Interviewer: The site on the ribonuclease VapC mixes acidic and basic side chains with exposed aromatic rings, across helices and loops. How does a small helical binder match such a patchwork?

The target: MKIDSPFLLDTNILIYAADSEFEFHFKAKEIRDNATNGKIEAYITPQVLAEFYSTITSSKRVNNPLTPELAKTEVENYLSTPLKMIFIKENTVKRAVELAVRHRLTGAKIFDALLAATMLDNRIYTICTFNDSDFSKFTGIKVINPTAIT

The starting binder: NKKEEIKKLLKEAGKLEKSLYEKYLEAIKEGGEKSEKIRKEFRSKDREFWAMTVKIYKMRREGKADKEELIKLLKAAIFFALRLARKLEKIAKQ

Predicted complex (target, then binder):
């Protein structure tokens, strides 16, 4: 599996890599390993890590939820790798809302716009995600879906 | 020389991880109680292997890599994966 430009890891990559029961577990692991081995600059956000924690501790979202202690360990593991953290900036929320209005996004979809806005404000233009339709609408964002990589 | 050994061990670990996942899938193919025990064990071992990998990448990130210690960690990870692969292979042959 090969990604040769800097990219952001979407939350579902982390989720699927965390549990071998997921159908796309191995593809997610390959992306995670590429992102964490130092070969290319790869990025995460506080939002991605918080959503990861939320999902892997939820018995409603996953069949094998982790305890808070184990989930903390997983988050700390990501923080210990060469992954780089990018952050919202003063105007990121304004950009996110502008994107949401433009694309008629409501409810929880605002968080897709917030992630896209965070990327743009940090000059990161590629996201790796299994939900490519969620991000393909955002101008200036290139989407790589692991299932499309041969 | 030690730099070359590290590169070789990293390549070996990657090949082994892929092979291990393939053996896991074969081992759980039949289903049943044995398959459920293997799924639970592999899930925890996979997480343990990831933790070993994180330690290796953290050491490389800090730029103070003791090459001897890095080689030791890589060999431990490879040995861990080989032991698990052999266990899964035995089960798959039943």
């Amino acid at each position: 599996m090969k990604i040769d430009s800097p990219f952001l890891l979407d939350t579902n990559i982390l989720i699927y890599a965390a549990d071998s029961e997921f159908e796309f577990h191995f593809k997610a692991k390959e992306i995670r390993d590429n992102a964490t081995n130092g070969k290319i600059e790869a990025y995460i956000t506080p939002q991605v890590l918080a959503e990861f924690y939320s999902t892997i501790t939820s018995s409603k979202r996953v069949n094998n939820p982790l305890t808070p202690e184990l989930a903390k360990t997983e988050v700390e593991n990501y923080l210990s790798t060469p992954l780089k953290m990018i952050f919202i900036k003063e105007n990121t929320v304004k950009r996110a809302v502008e994107l949401a209005v433009r694309h008629r996004l409501t409810g929880a979809k605002i968080f897709d716009a917030l992630l896209a806005a965070t990327m743009l404000d940090n000059r990161i233009y590629t996201i790796c995600t299994f939900n490519d339709s969620d991000f393909s609408k955002f101008t200036g964002i290139k989407v790589i879906n692991p299932t499309a990589i041969t | 020389n030690k730099k070359e050994e590290i590169k070789k061990l990293l390549k070996e670990a990657g090949k082994l991880e892929k092979s291990l996942y393939e053996k896991y899938l074969e081992a759980i193919k039949e289903g049943g109680e044995k398959s459920e025990k293997i799924r639970k064990e592999f899930r925890s071992k996979d997480r343990e292997f990831w933790a070993m990998t994180v330690k290796i990448y953290k050491m490389r990130r800090e730029g103070k890599a003791d090459k001897e210690e890095l080689i030791k960690l890589l060999k431990a990870a490879i040995f861990f994966a080989l032991r698990l692969a052999r266990k899964l292979e035995k089960i798959a042959k039943q």

Designer: Mainly through its second helix, with help from the first. All structures here, and every gain, loss or tie in binding, are computed rather than measured.

Interviewer: What is the verdict on alanine in place of the binder's Arg43?

Designer: Predicted to be very detrimental. On helix 2, this arginine forms a salt bridge with target Glu21, hydrogen-bonds to Asn64 and touches Asp19. Alanine lacks the charge and reach, and no reliable binding arrangement emerges. The start remains the working design.

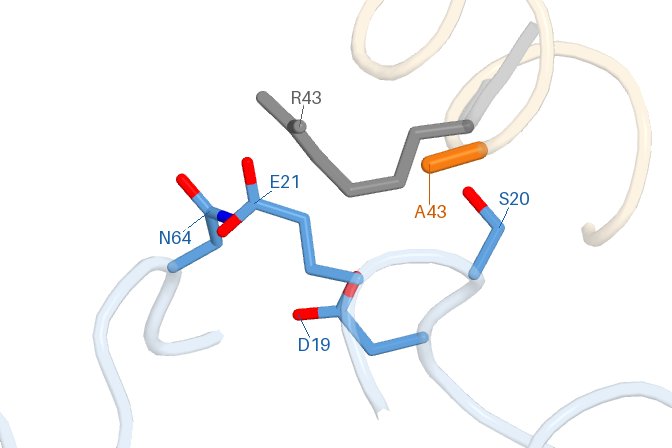
Alanine in place of Arg43 near target Asp19, Glu21 and Asn64, with the old side chain gray, the new orange and target residues blue. These views use one predicted model apiece and draw its polar contacts as dashes; a bond that most other predictions lack is treated as absent in the text.

Interviewer: Do alanine in place of Lys40 and threonine in place of Ala51 reduce binding?

Designer: No, predicted binding increases, and both carry forward. Position 40 has no lasting target contact either way. Ala51 only grazes target Asn77, whereas threonine rests against it and hydrogen-bonds. That is a plausible cause, though the mutations come together and helix 1 contacts also shift.

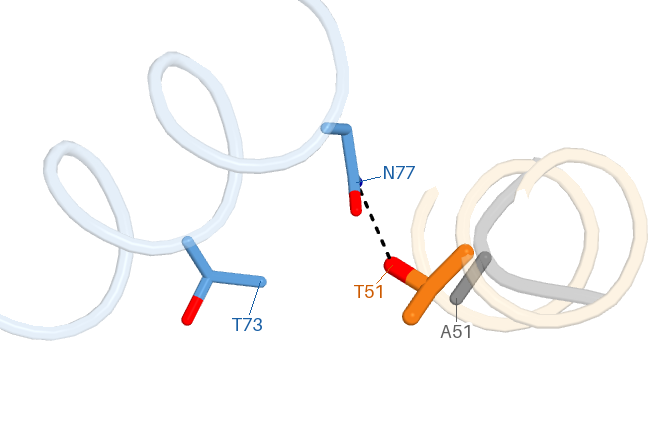
Threonine in place of Ala51, beside target Thr73 and Asn77.

Interviewer: Aspartate in place of Glu17, with threonine in place of Tyr21: better, worse or a tie?

Designer: A predicted tie, so the working design stands. On helix 1, aspartate keeps the salt bridge to target Lys29 and the like-charge proximity to Asp33. Threonine still meets target Phe26 but loses tyrosine's contact with Lys29.

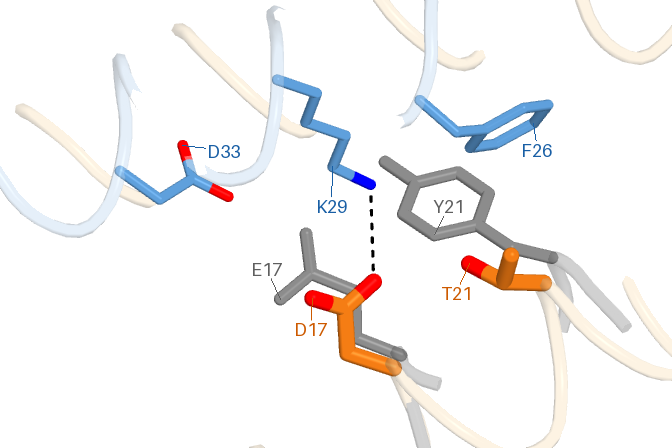
Aspartate in place of Glu17 and threonine in place of Tyr21, near target Phe26, Lys29 and Asp33.

Interviewer: Does glutamine in place of both Glu17 and Arg61 help or hurt?

Designer: It hurts predicted binding. Gln17 trades the salt bridge with target Lys29 for a hydrogen bond to Asp33. Gln61 still touches target Pro82 but loses Thr81 and the hydrogen bond to Ser80's backbone. Either change could be responsible.

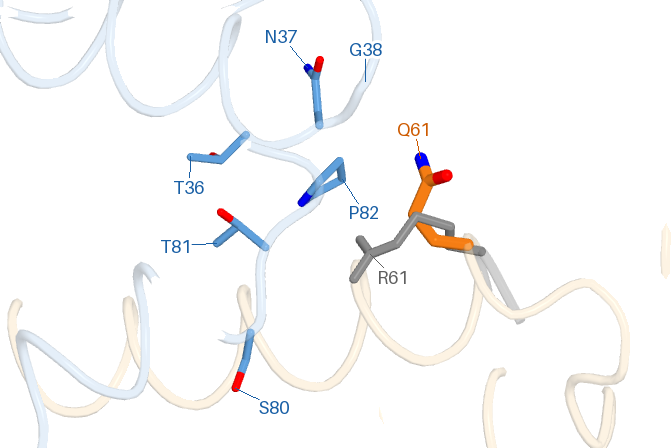
Glutamine in place of Arg61, near target Ser80, Thr81 and Pro82.

Interviewer: With phenylalanine in place of Arg47, is the binder stronger or weaker?

Designer: Much weaker in the prediction, with no dependable bound position. Arg47 lies against target Leu66 and Glu74. A flexible, positive side chain presumably suits that greasy and acidic pairing better than a rigid ring.

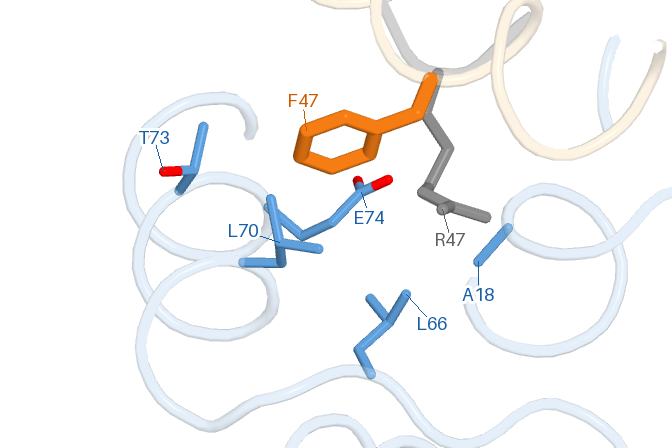
Phenylalanine in place of Arg47, near target Leu66, Leu70 and Glu74.

Interviewer: And the verdict on leucine in place of Arg43, plus isoleucine in place of Arg61?

Designer: Very detrimental by computation, again without a trustworthy complex. Neither hydrocarbon side chain can supply the salt bridge to target Glu21 or the hydrogen bond to Ser80's backbone. Given the alanine result, losing Arg43 may be enough.

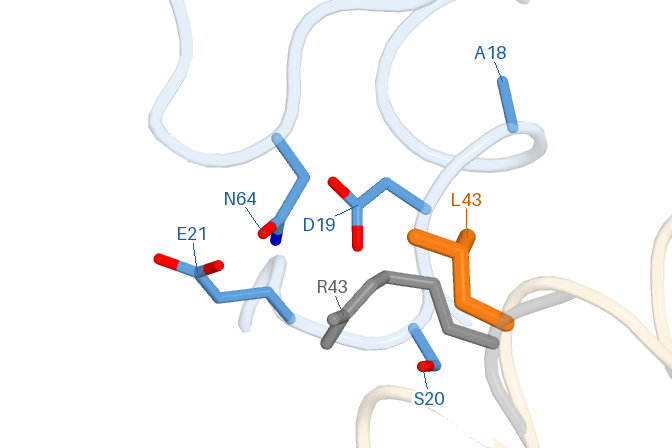
Leucine in place of Arg43, near target Asp19, Glu21 and Asn64.

Interviewer: Does tyrosine in place of Phe42 reduce binding?

Designer: No, modelled binding rises, and this becomes the working design. Either ring sits against target Ser20. Elsewhere, binder Asp46 gains a salt bridge to target Lys29, and helix 1 rearranges its contacts around His25 and Phe26. The added hydroxyl may suit these polar surroundings.

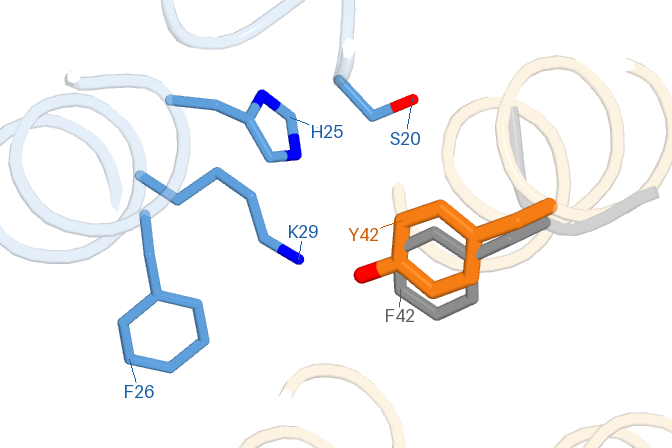
Tyrosine in place of Phe42, near target Ser20, His25 and Lys29.

Interviewer: How would you tag leucine in place of Ala13, with tyrosine in place of Glu41?

Designer: Far worse, as predicted. Neither position, on helices 1 and 2 respectively, holds a target contact before or after. Binder Trp50 loses touch with target Thr81 while other contacts form, which leaves so large a drop unexplained.

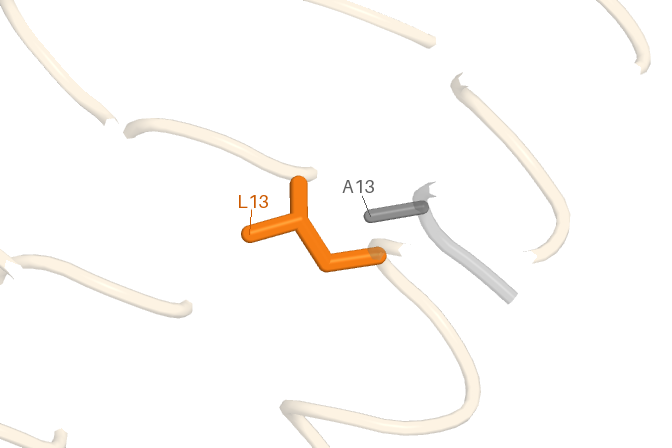
Leucine in place of Ala13, with no target residue close enough to draw.

Interviewer: Do alanine in place of Val54 and serine in place of Lys58 help or hurt?

Designer: They are predicted to help, and both join the working design. Alanine keeps valine's contact with target Asn77 but gives up Ser80. Serine settles against Ser80, which lysine only brushed. Binder Tyr57 also gains target Asp33, Thr36 and Asn37. Perhaps the smaller pair lets the helix sit closer.

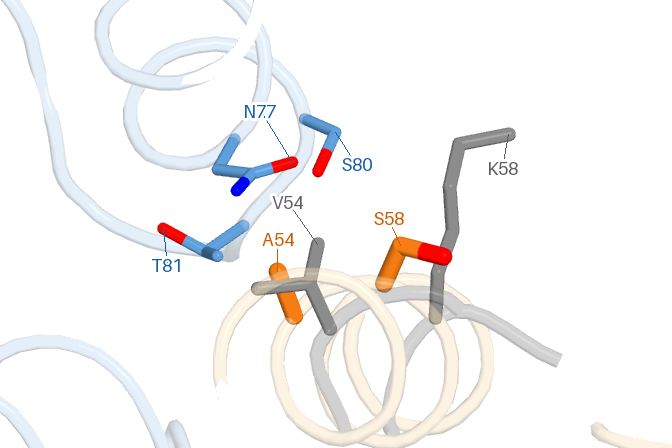
Alanine in place of Val54 and serine in place of Lys58, near target Asn77, Ser80 and Thr81.

Interviewer: Stronger or weaker with lysine in place of Gly14 and phenylalanine in place of Trp50?

Designer: Neither; predicted binding is comparable, so they are set aside. Lysine adds a salt bridge to target Asp33, where glycine had no contact. Phenylalanine retains target Arg32, Asn77 and Tyr78 but misses Thr36. A gain could be masking a loss.

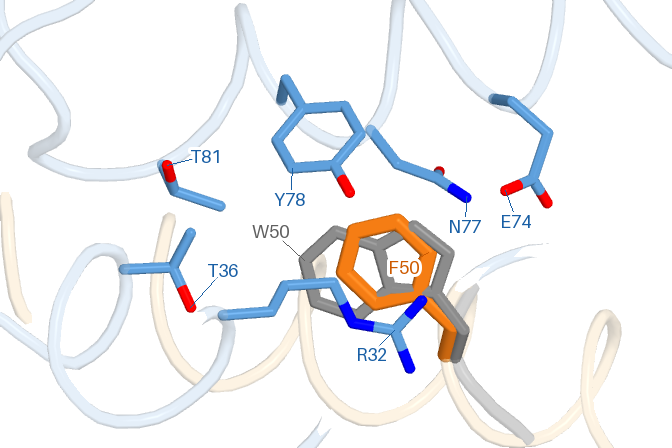
Phenylalanine in place of Trp50, near target Arg32, Thr36, Asn77 and Tyr78.

Interviewer: Your verdict on tyrosine in place of Asp46?

Designer: Strongly detrimental in the model. Aspartate hydrogen-bonds to target His25 and pairs with Lys29. Tyrosine touches both and hydrogen-bonds to Arg32, but loses the original bonds. This basic patch seems to prefer a compact acid.

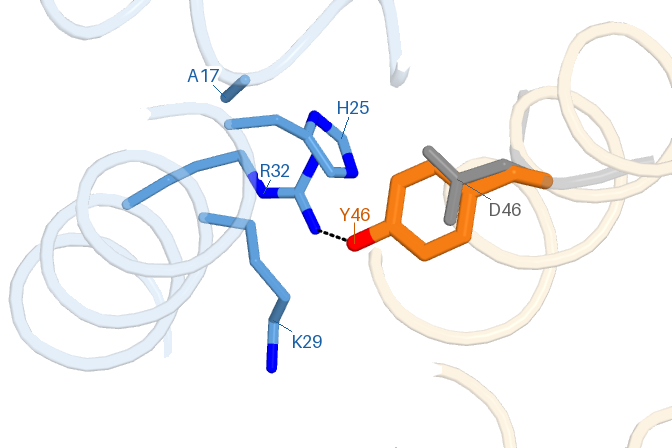
Tyrosine in place of Asp46, near target His25, Lys29 and Arg32.

Interviewer: Does alanine in place of Glu69 reduce binding?

Designer: No, predicted binding holds, and the working design stays. This helix 3 position has no persistent target contact with either side chain.

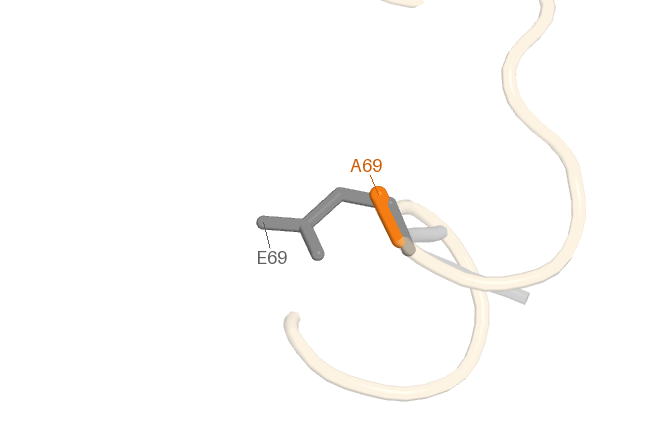
Alanine in place of Glu69, with no target residue within drawing range.

Interviewer: Better, worse or a tie for lysine in place of Leu16, with aspartate in place of Glu17?

Designer: Computed to be much worse. Position 16 stays off the target, and Asp17 keeps the salt bridge to target Lys29, so the contacts don't explain it. Aspartate was tolerated in an earlier pairing, which casts suspicion on Lys16, perhaps through disturbed packing within the binder.

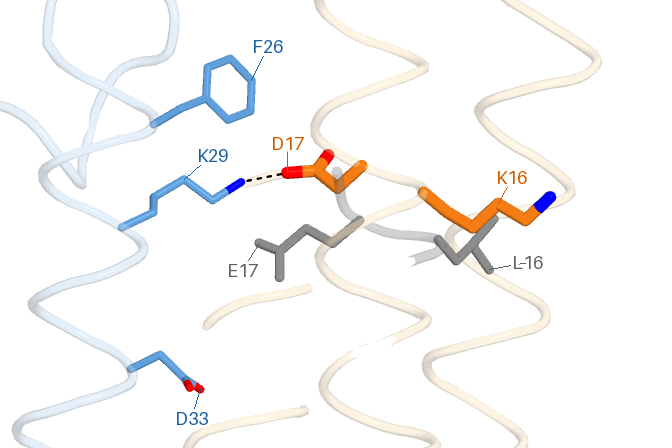
Aspartate in place of Glu17 and lysine in place of Leu16, with target Phe26, Lys29 and Asp33.

Interviewer: Do glutamine in place of Ala54 and methionine in place of Arg61 hurt or help?

Designer: They hurt badly in the prediction. Glutamine adds contact with target Thr81. Methionine touches target Gly38 and Pro82 but forfeits the hydrogen bond to Ser80's backbone. Binder Tyr57 also loses target Asp33 and Thr36. Bulk at 54, the missing arginine or both may be at fault.

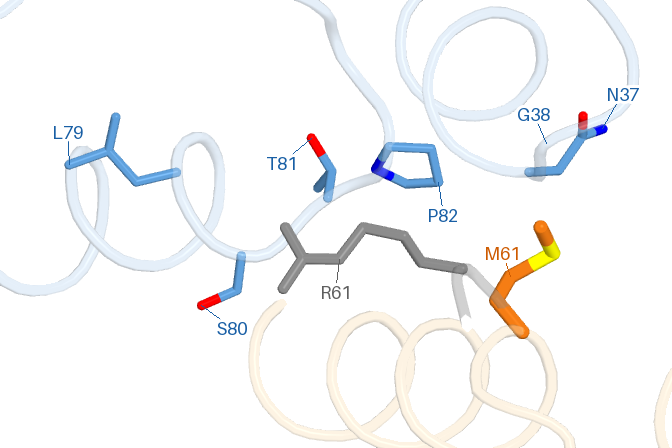
Methionine in place of Arg61, near target Gly38, Ser80 and Pro82.

Interviewer: Would leucine in place of Arg47, with glutamine in place of Arg61, make a stronger or weaker binder?

Designer: A weaker one, by prediction. Leucine exchanges target Leu66 for Leu70 and still touches Glu74, without a complementary charge. Glutamine this time preserves the Ser80 backbone bond and Pro82 contact. That points toward position 47, without isolating it.

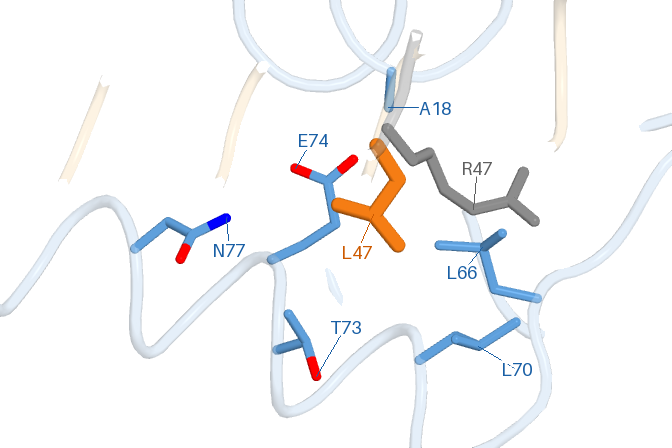
Leucine in place of Arg47, near target Leu66, Leu70 and Glu74.

Interviewer: What is the verdict on leucine in place of Ala13, alone?

Designer: Predicted neutral, so it isn't kept. Neither side chain engages the target. The earlier drop therefore probably involved Tyr41 or the combination, although the working design has since changed.

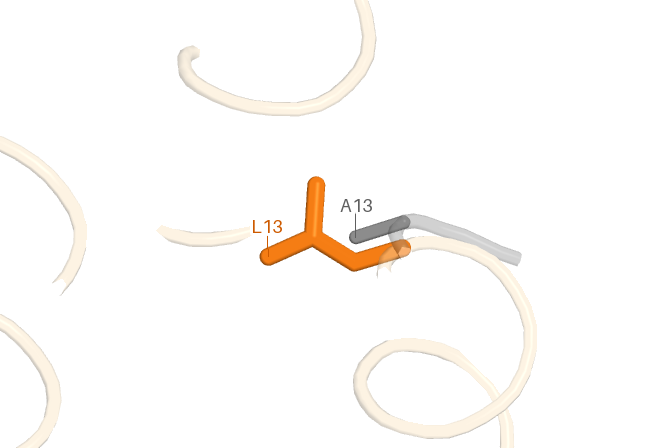
Leucine alone in place of Ala13, with no target residue near enough to show.

Interviewer: Which design comes out best?

Designer: The one with Ala40, Tyr42, Thr51, Ala54 and Ser58. It is predicted to bind far better than the start, with a confidently modelled interface in which Tyr42 also hydrogen-bonds to target Lys29.

Its sequence: NKKEEIKKLLKEAGKLEKSLYEKYLEAIKEGGEKSEKIRAEYRSKDREFWTMTAKIYSMRREGKADKEELIKLLKAAIFFALRLARKLEKIAKQ

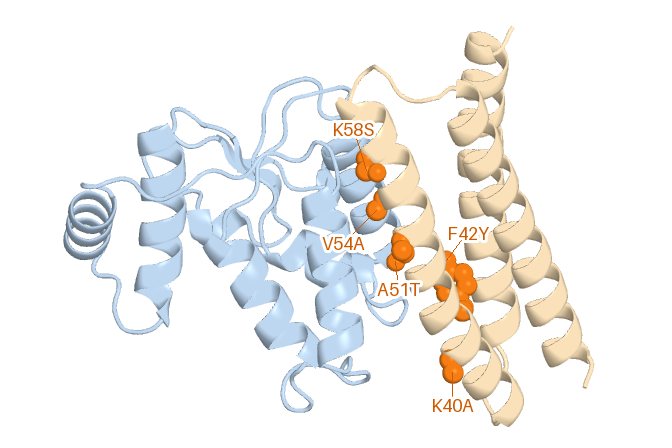
The final complex, with the target pale blue, the binder pale orange and side chains that differ from the start as orange spheres.

Interviewer: So what does this target want?

Designer: The predictions favor matched charges along helix 2: Arg43 at target Glu21, Asp46 at His25 and Lys29, and Arg47 beside Glu74. They favor binder aromatics too, with Tyr42 at target Ser20, a ring at 50 against Arg32 and Tyr78, and Tyr57 along Thr36 and Asn37.

Facing target Asn77 and Ser80, small side chains at 51, 54 and 58 fare well, though they were changed in pairs. Keeping an acid at 17 and arginine at 61 looks prudent on similarly shared evidence. Avoid hydrophobic replacements at 43, 46 and 47, be wary of bulk at 54, and don't assume that positions away from the target are free to change.